Researcher: The target is a glutathione binding-like protein from Chamaesiphon sp. VAR_48_metabat_403.

Target sequence: KLGDDGTLQDGYDLDRWMAFLTGDVHPAFCPFFMTARYSTDSSELTKQSIKEASYKLIDRVYQHLDRHLEGKDYVVGNRRTIADAYAFAMIRWGNSLPTGLVNYPNLDRFYHHWREDEGVKRAMEQQQIH

Starting nanobody, numbered sequentially along the chain: QVQLVESGGGLVQAGGSLRLSCAASGSLSSFAFMGWYRQAPGKERELVAAILIGIGGTYYADSVKGRFTISRDNAKNTVYLQMNSLKPEDTAVYYCAAFLHSSKRFYWGQGTQVTVSS

Predicted structure:
Amino acid sequence: KLGDDGTLQDGYDLDRWMAFLTGDVHPAFCPFFMTARYSTDSSELTKQSIKEASYKLIDRVYQHLDRHLEGKDYVVGNRRTIADAYAFAMIRWGNSLPTGLVNYPNLDRFYHHWREDEGVKRAMEQQQIH
Amino acid sequence: QVQLVESGGGLVQAGGSLRLSCAASGSLSSFAFMGWYRQAPGKERELVAAILIGIGGTYYADSVKGRFTISRDNAKNTVYLQMNSLKPEDTAVYYCAAFLHSSKRFYWGQGTQVTVSS
Repeated sequence: KLGDDGTLQDGYDLDRWMAFLTGDVHPAFCPFFMTARYSTDSSELTKQSIKEASYKLIDRVYQHLDRHLEGKDYVVGNRRTIADAYAFAMIRWGNSLPTGLVNYPNLDRFYHHWREDEGVKRAMEQQQIH
Repeated sequence: QVQLVESGGGLVQAGGSLRLSCAASGSLSSFAFMGWYRQAPGKERELVAAILIGIGGTYYADSVKGRFTISRDNAKNTVYLQMNSLKPEDTAVYYCAAFLHSSKRFYWGQGTQVTVSS
């Protein structure tokens, strides 16, 4: 089974980073976005407490990704893979945090780099709104 | 074990259209990702389009933006790539790829040839 450029190492790295994004980053955001799923109590105090816990979960996975992206334009190797599309989407979620991406300079840089290809993404968002 | 079967390739004149299909052996909800890569002779495999099933949304390479559309039919466990306004540069073997949640691995189809004549 081949990775994005046909090398065994890049294929293994792609599997590993996709597993991290789908299995660690995505679940860290779930309490942040879907707060009611994590409590039988609908009070604002409980909702805020769950959301604050989610910031710690997000920070852990974001710090890991931020360290990885230091000096890099791609999640895996030196070319675009599906891991970049996933990372971009999940880093974009960080703009909904109280401080945005301020504490994650490499995530912020990565986001702005890929945002310049935003034409495709904006077309998709406009189609979804319609 | 996951099987991905591509179909719909062929020879088409520039400006023409083709629709590729990728039938999966199991439910699409089992995948975080399904999409299409392509590889032209002497070139490296490149990501063309994807459905980000686990988080929603789609992705397109700049080279196919506005011309290709990826979609899915959950009842048929099938992902489609509608390719319009085809150019000779789109000539390649197109591979379906998917990332399965449970195994945390990519699976690849055998590929289907698309040839665009000038």

Modeller: Every structure and binding outcome here is computed, not measured.

Researcher: Compare G54I, in the binder's CDR2, with the starting sequence: which is predicted to bind more tightly?

Modeller: The starting sequence, by far. Its G54 backbone hydrogen-bonds to target Y86, while the candidate has no reliable pose. Glycine may allow a close approach or a backbone bend that branched isoleucine cannot.

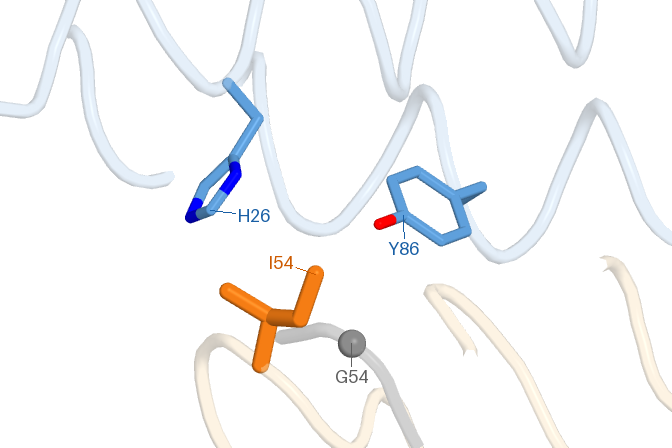
G54I near target H26 and Y86, with the old side chain gray, the new one orange and target residues blue. Here and below, any dashes link polar atoms that lie close in one sampled model; the text goes by what most predictions agree on, which may be fewer bonds.

Researcher: True or false: L52A+I55V, both in CDR2, would cost binding.

Modeller: True, the predicted loss is large. In the parent sequence, L52 rests against target I82 and Y86, and I55 against target H26, Y86 and W93. The candidate finds no dependable placement. Shorter side chains may underfill this largely hydrophobic surface, though neither mutation can be singled out.

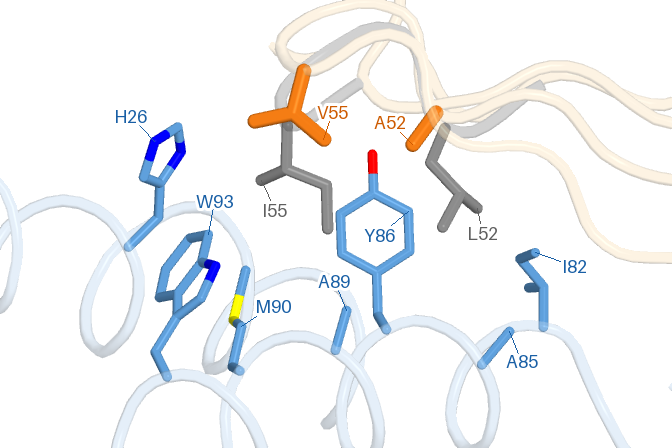
L52A+I55V laid onto the parent's pose, near target I82, Y86 and W93.

Researcher: How does T58P, also in CDR2, fare against the parent sequence?

Modeller: It is predicted to fare far worse, with an uncertain pose. T58 has no steady target contact, so lost contacts don't explain this. Proline may distort the backbone beside binder Y59, which hydrogen-bonds to target R80.

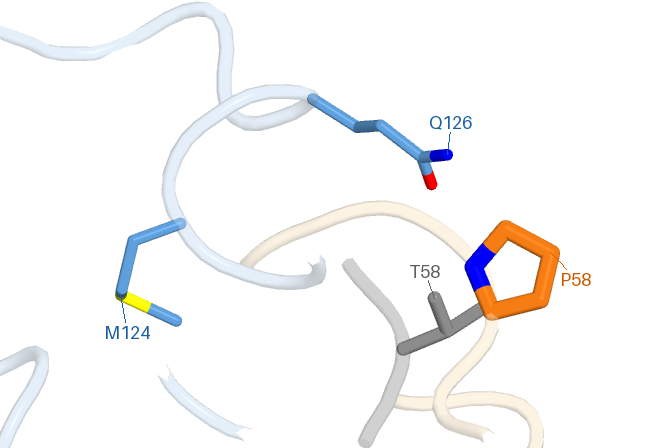
T58P with target M124 and Q126.

Researcher: Which should bind more tightly, the CDR2 candidate I55Q+G57V or the parent sequence?

Modeller: The parent, by a wide predicted margin. Its I55 lies against target H26, Y86 and W93, its G57 makes no lasting contact, and the candidate cannot be placed reliably. Polar glutamine may suit those rings poorly, or valine may strain the loop.

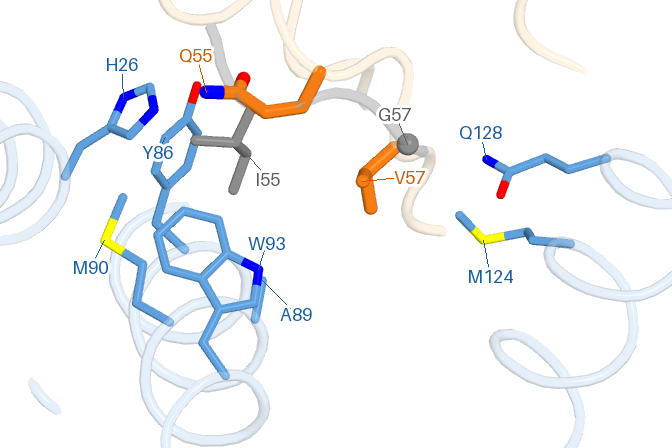
I55Q+G57V laid onto the parent's pose, near target H26, Y86 and W93.

Researcher: True or false: H101Y, in CDR3, would cost binding.

Modeller: False; it gains predicted binding. H101 has no consistent target contact, whereas Y101 packs against target T22, which binder A32 stops touching. The larger ring plausibly covers this helix surface better. H101Y joins the parent sequence.

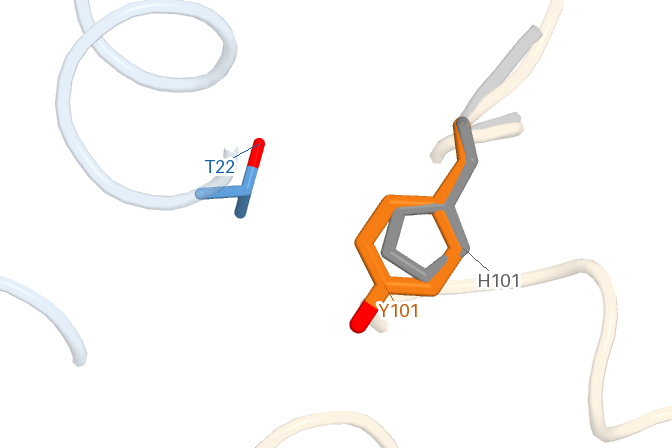
H101Y with target T22.

Researcher: How does F106L, in CDR3, fare?

Modeller: About equally in the predictions, so the parent stays. F106 touches target L14, D15, M18 and I82. Leucine keeps only the L14 packing and the backbone hydrogen bond to D15, suggesting that the ring's extra reach is dispensable.

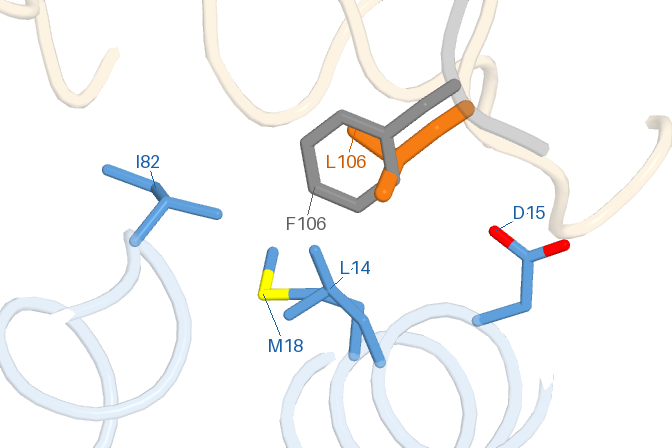
F106L with target L14, D15, M18 and I82.

Researcher: Compare A32S, in CDR1, with the parent sequence: which binds more tightly?

Modeller: The parent is predicted to, by a lot. The A32 backbone hydrogen-bonds to target Y86, and with serine no trustworthy pose emerges. A hydroxyl might disturb that local arrangement, but the contacts don't explain so large an effect.

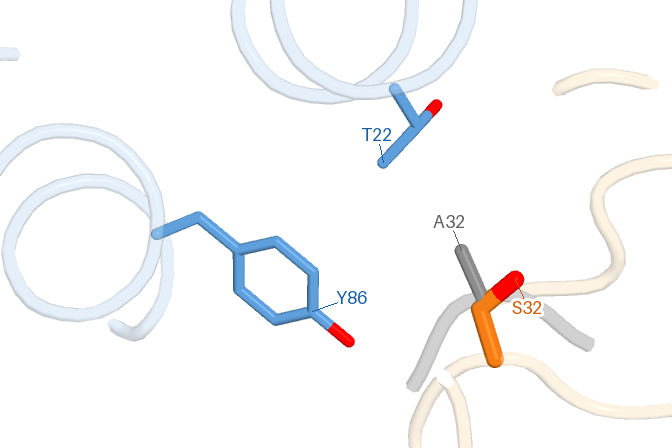
A32S with target T22 and Y86.

Researcher: True or false: G57L+F99Y, in CDR2 and CDR3, would cost binding.

Modeller: True, predicted binding falls. G57 only grazes target Q127, while L57 packs against it and target F88. F99 sits on target M18 and A19; Y99 sits on M18 and T22 and hydrogen-bonds to the A19 backbone. Binder I55 gains target A89, but binder K104 leaves A19, and A32 and G54 lose their hydrogen bonds to target Y86. Those losses may outweigh the gains, whichever mutation causes them.

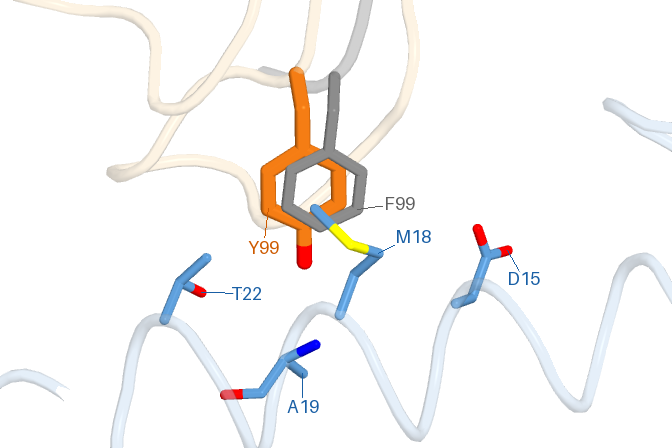
F99Y with target D15, M18, A19 and T22.

Researcher: How does R105H, in CDR3, fare?

Modeller: Its predicted binding is about the same. R105 just brushes target D15, while histidine packs against it and forms a hydrogen bond. Binder Y37 also reaches target D4. These additions bring no evident benefit, and R105 stays.

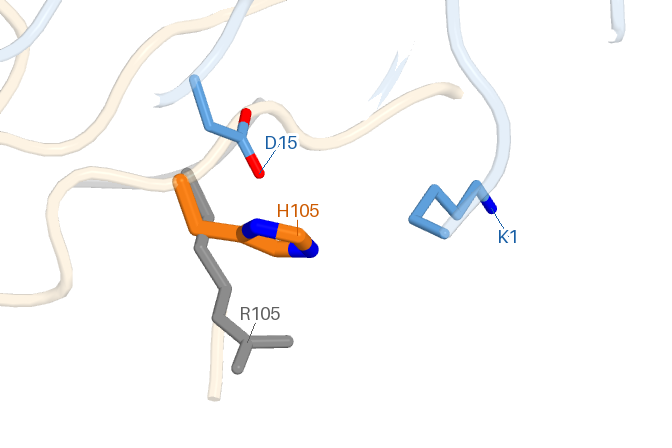
R105H with target K1 and D15.

Researcher: Which should bind more tightly, L52I in CDR2 or the parent sequence?

Modeller: The predictions strongly favor the parent. L52 fits against target I82 and Y86, but the isoleucine candidate has no settled pose. The two residues are equally large and similarly hydrophobic, so shape probably matters: isoleucine branches closer to the backbone.

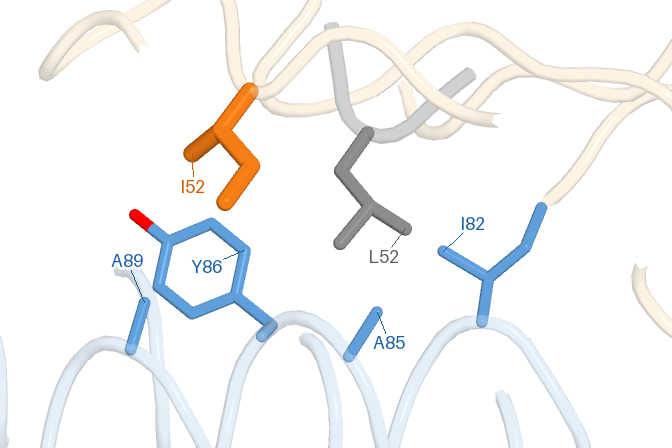
L52I with target I82, A85, Y86 and A89.

Researcher: True or false: A32M, in CDR1, would cost binding.

Modeller: True, some predicted binding is lost. M32 keeps alanine's backbone bond to target Y86 and adds packing on target T22, while binder F33 gains Y86. However, binder Y101 loses T22, G54 loses its Y86 bond, and I55 leaves target H26. Both serine and methionine are larger than alanine, so room here may be limited.

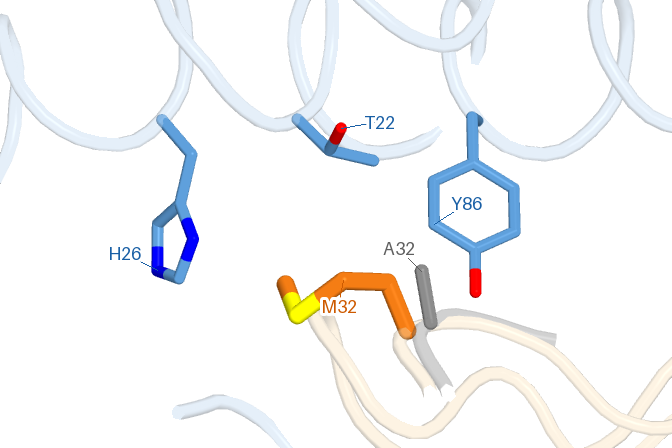
A32M with target T22, H26 and Y86.

Researcher: How does L52D+R105K, in CDR2 and CDR3, fare?

Modeller: Far worse in the predictions, with no credible pose. Lysine keeps the charge of R105, which hardly touches target D15. Aspartate replaces the leucine lying on target I82 and Y86, where burying a charge should be costly. That makes L52D the likelier cause, though it isn't isolated.

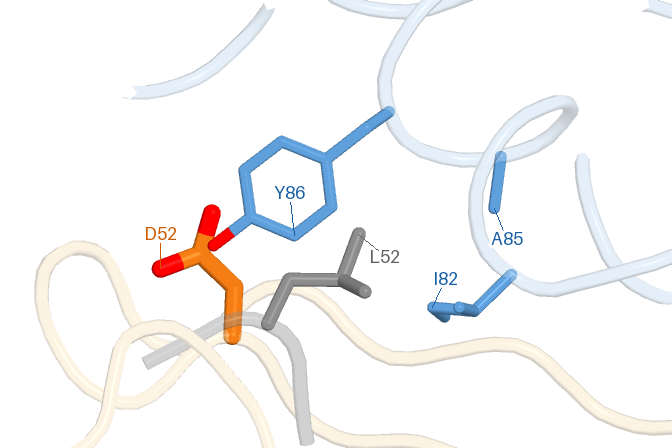
L52D laid onto the parent's pose, with target I82, A85 and Y86.

Researcher: Compare G57T+F106V, in CDR2 and CDR3, with the parent sequence: which binds more tightly?

Modeller: The candidate is predicted to, and it becomes the parent. T57 skims target Q127 and I129, where glycine skimmed only Q127. V106 keeps the packing on target L14 and the backbone bond to D15, but gives up the ring's other contacts, including M18 and I82. Binder F33 now reaches M18, and R105 settles against D15. The smaller valine may let its neighbors approach, but the gain belongs to the pair.

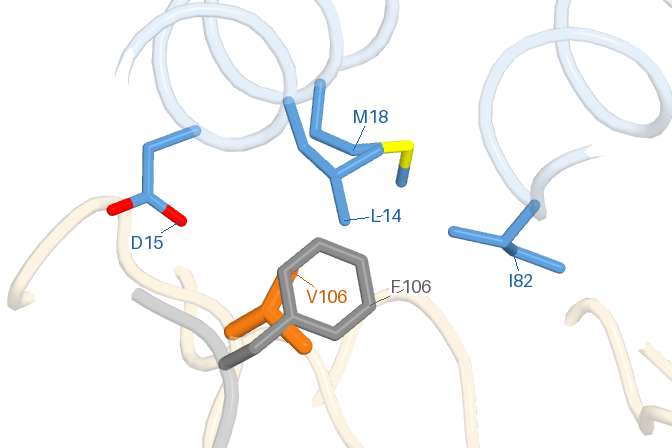
F106V with target L14, D15, M18 and I82.

Researcher: True or false: T58I, in CDR2, would cost binding.

Modeller: False; predicted binding improves, and T58I is carried forward. In the current parent, T58 hydrogen-bonds to target Q127. Isoleucine gives that up and only lightly touches target A123, Q126 and Q127, but binder Y59 regains its packing and hydrogen bond with target R80. The benefit may therefore be indirect. Unlike proline, isoleucine keeps threonine's branched shape and backbone NH.

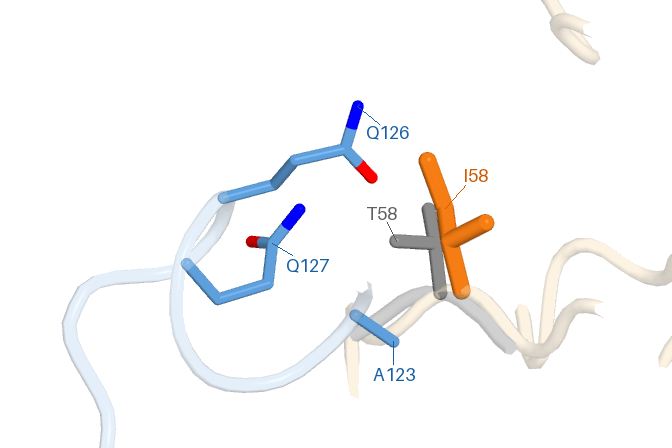
T58I with target A123, Q126 and Q127.

Researcher: How does Y107A, in CDR3, fare?

Modeller: It is predicted to fare worse, so Y107 stays. Neither residue contacts the target steadily. Yet binder A32 and G54 lose their bonds to target Y86, and L52 leaves target I82, although I55 gains target M90. The tyrosine may support the binder's own loop arrangement.

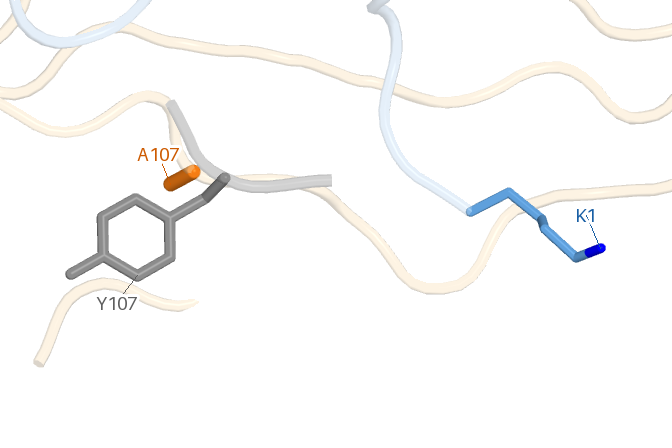
Y107A with target K1.

Researcher: Which design comes out best overall?

Modeller: The one carrying G57T+T58I+H101Y+F106V. It is predicted to bind far better than the start, with a confidently modelled interface.

Its sequence: QVQLVESGGGLVQAGGSLRLSCAASGSLSSFAFMGWYRQAPGKERELVAAILIGIGTIYYADSVKGRFTISRDNAKNTVYLQMNSLKPEDTAVYYCAAFLYSSKRVYWGQGTQVTVSS

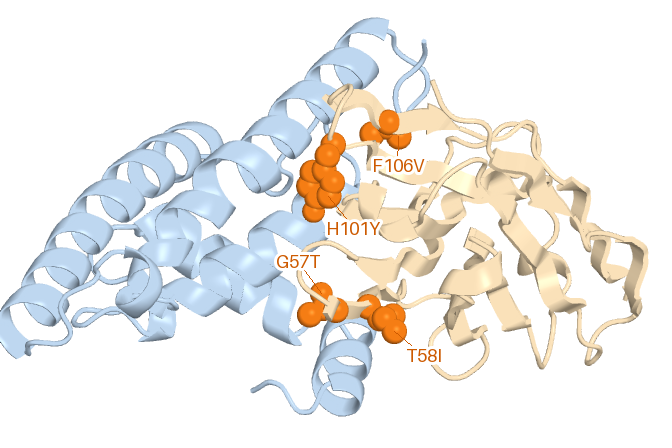
The final complex, with the target pale blue, the binder pale orange and side chains that differ from the start as orange spheres.

Researcher: What does this target want from a binder?

Modeller: The predictions favor close hydrophobic packing around target I82, A85, Y86 and W93, supplied by binder F33, leucine specifically at 52, and I55. They also favor small residues, A32 and G54, whose backbones hydrogen-bond to Y86. Every reliably placed candidate that loses either bond fares worse.

On the target helix spanning L14 to T22, they favor aromatic F99 and Y101. At binder 106, a smaller hydrophobic residue suffices, touching L14 while its backbone bonds to D15. Threonine at 57, alongside V106, and isoleucine at 58 suit the edge, where Y59 holds target R80. Framework E44 and K65 form modelled salt bridges with target R79 and E118, though no mutation tests them.

The predictions argue against enlarging binder positions 32 or 54, reshaping 52, putting proline at 58 or trimming Y107 to alanine. Paired mutations also caution against a charge at 52 and a shorter or polar residue at 55. New contacts seem worthwhile only when the arrangement around target Y86 survives.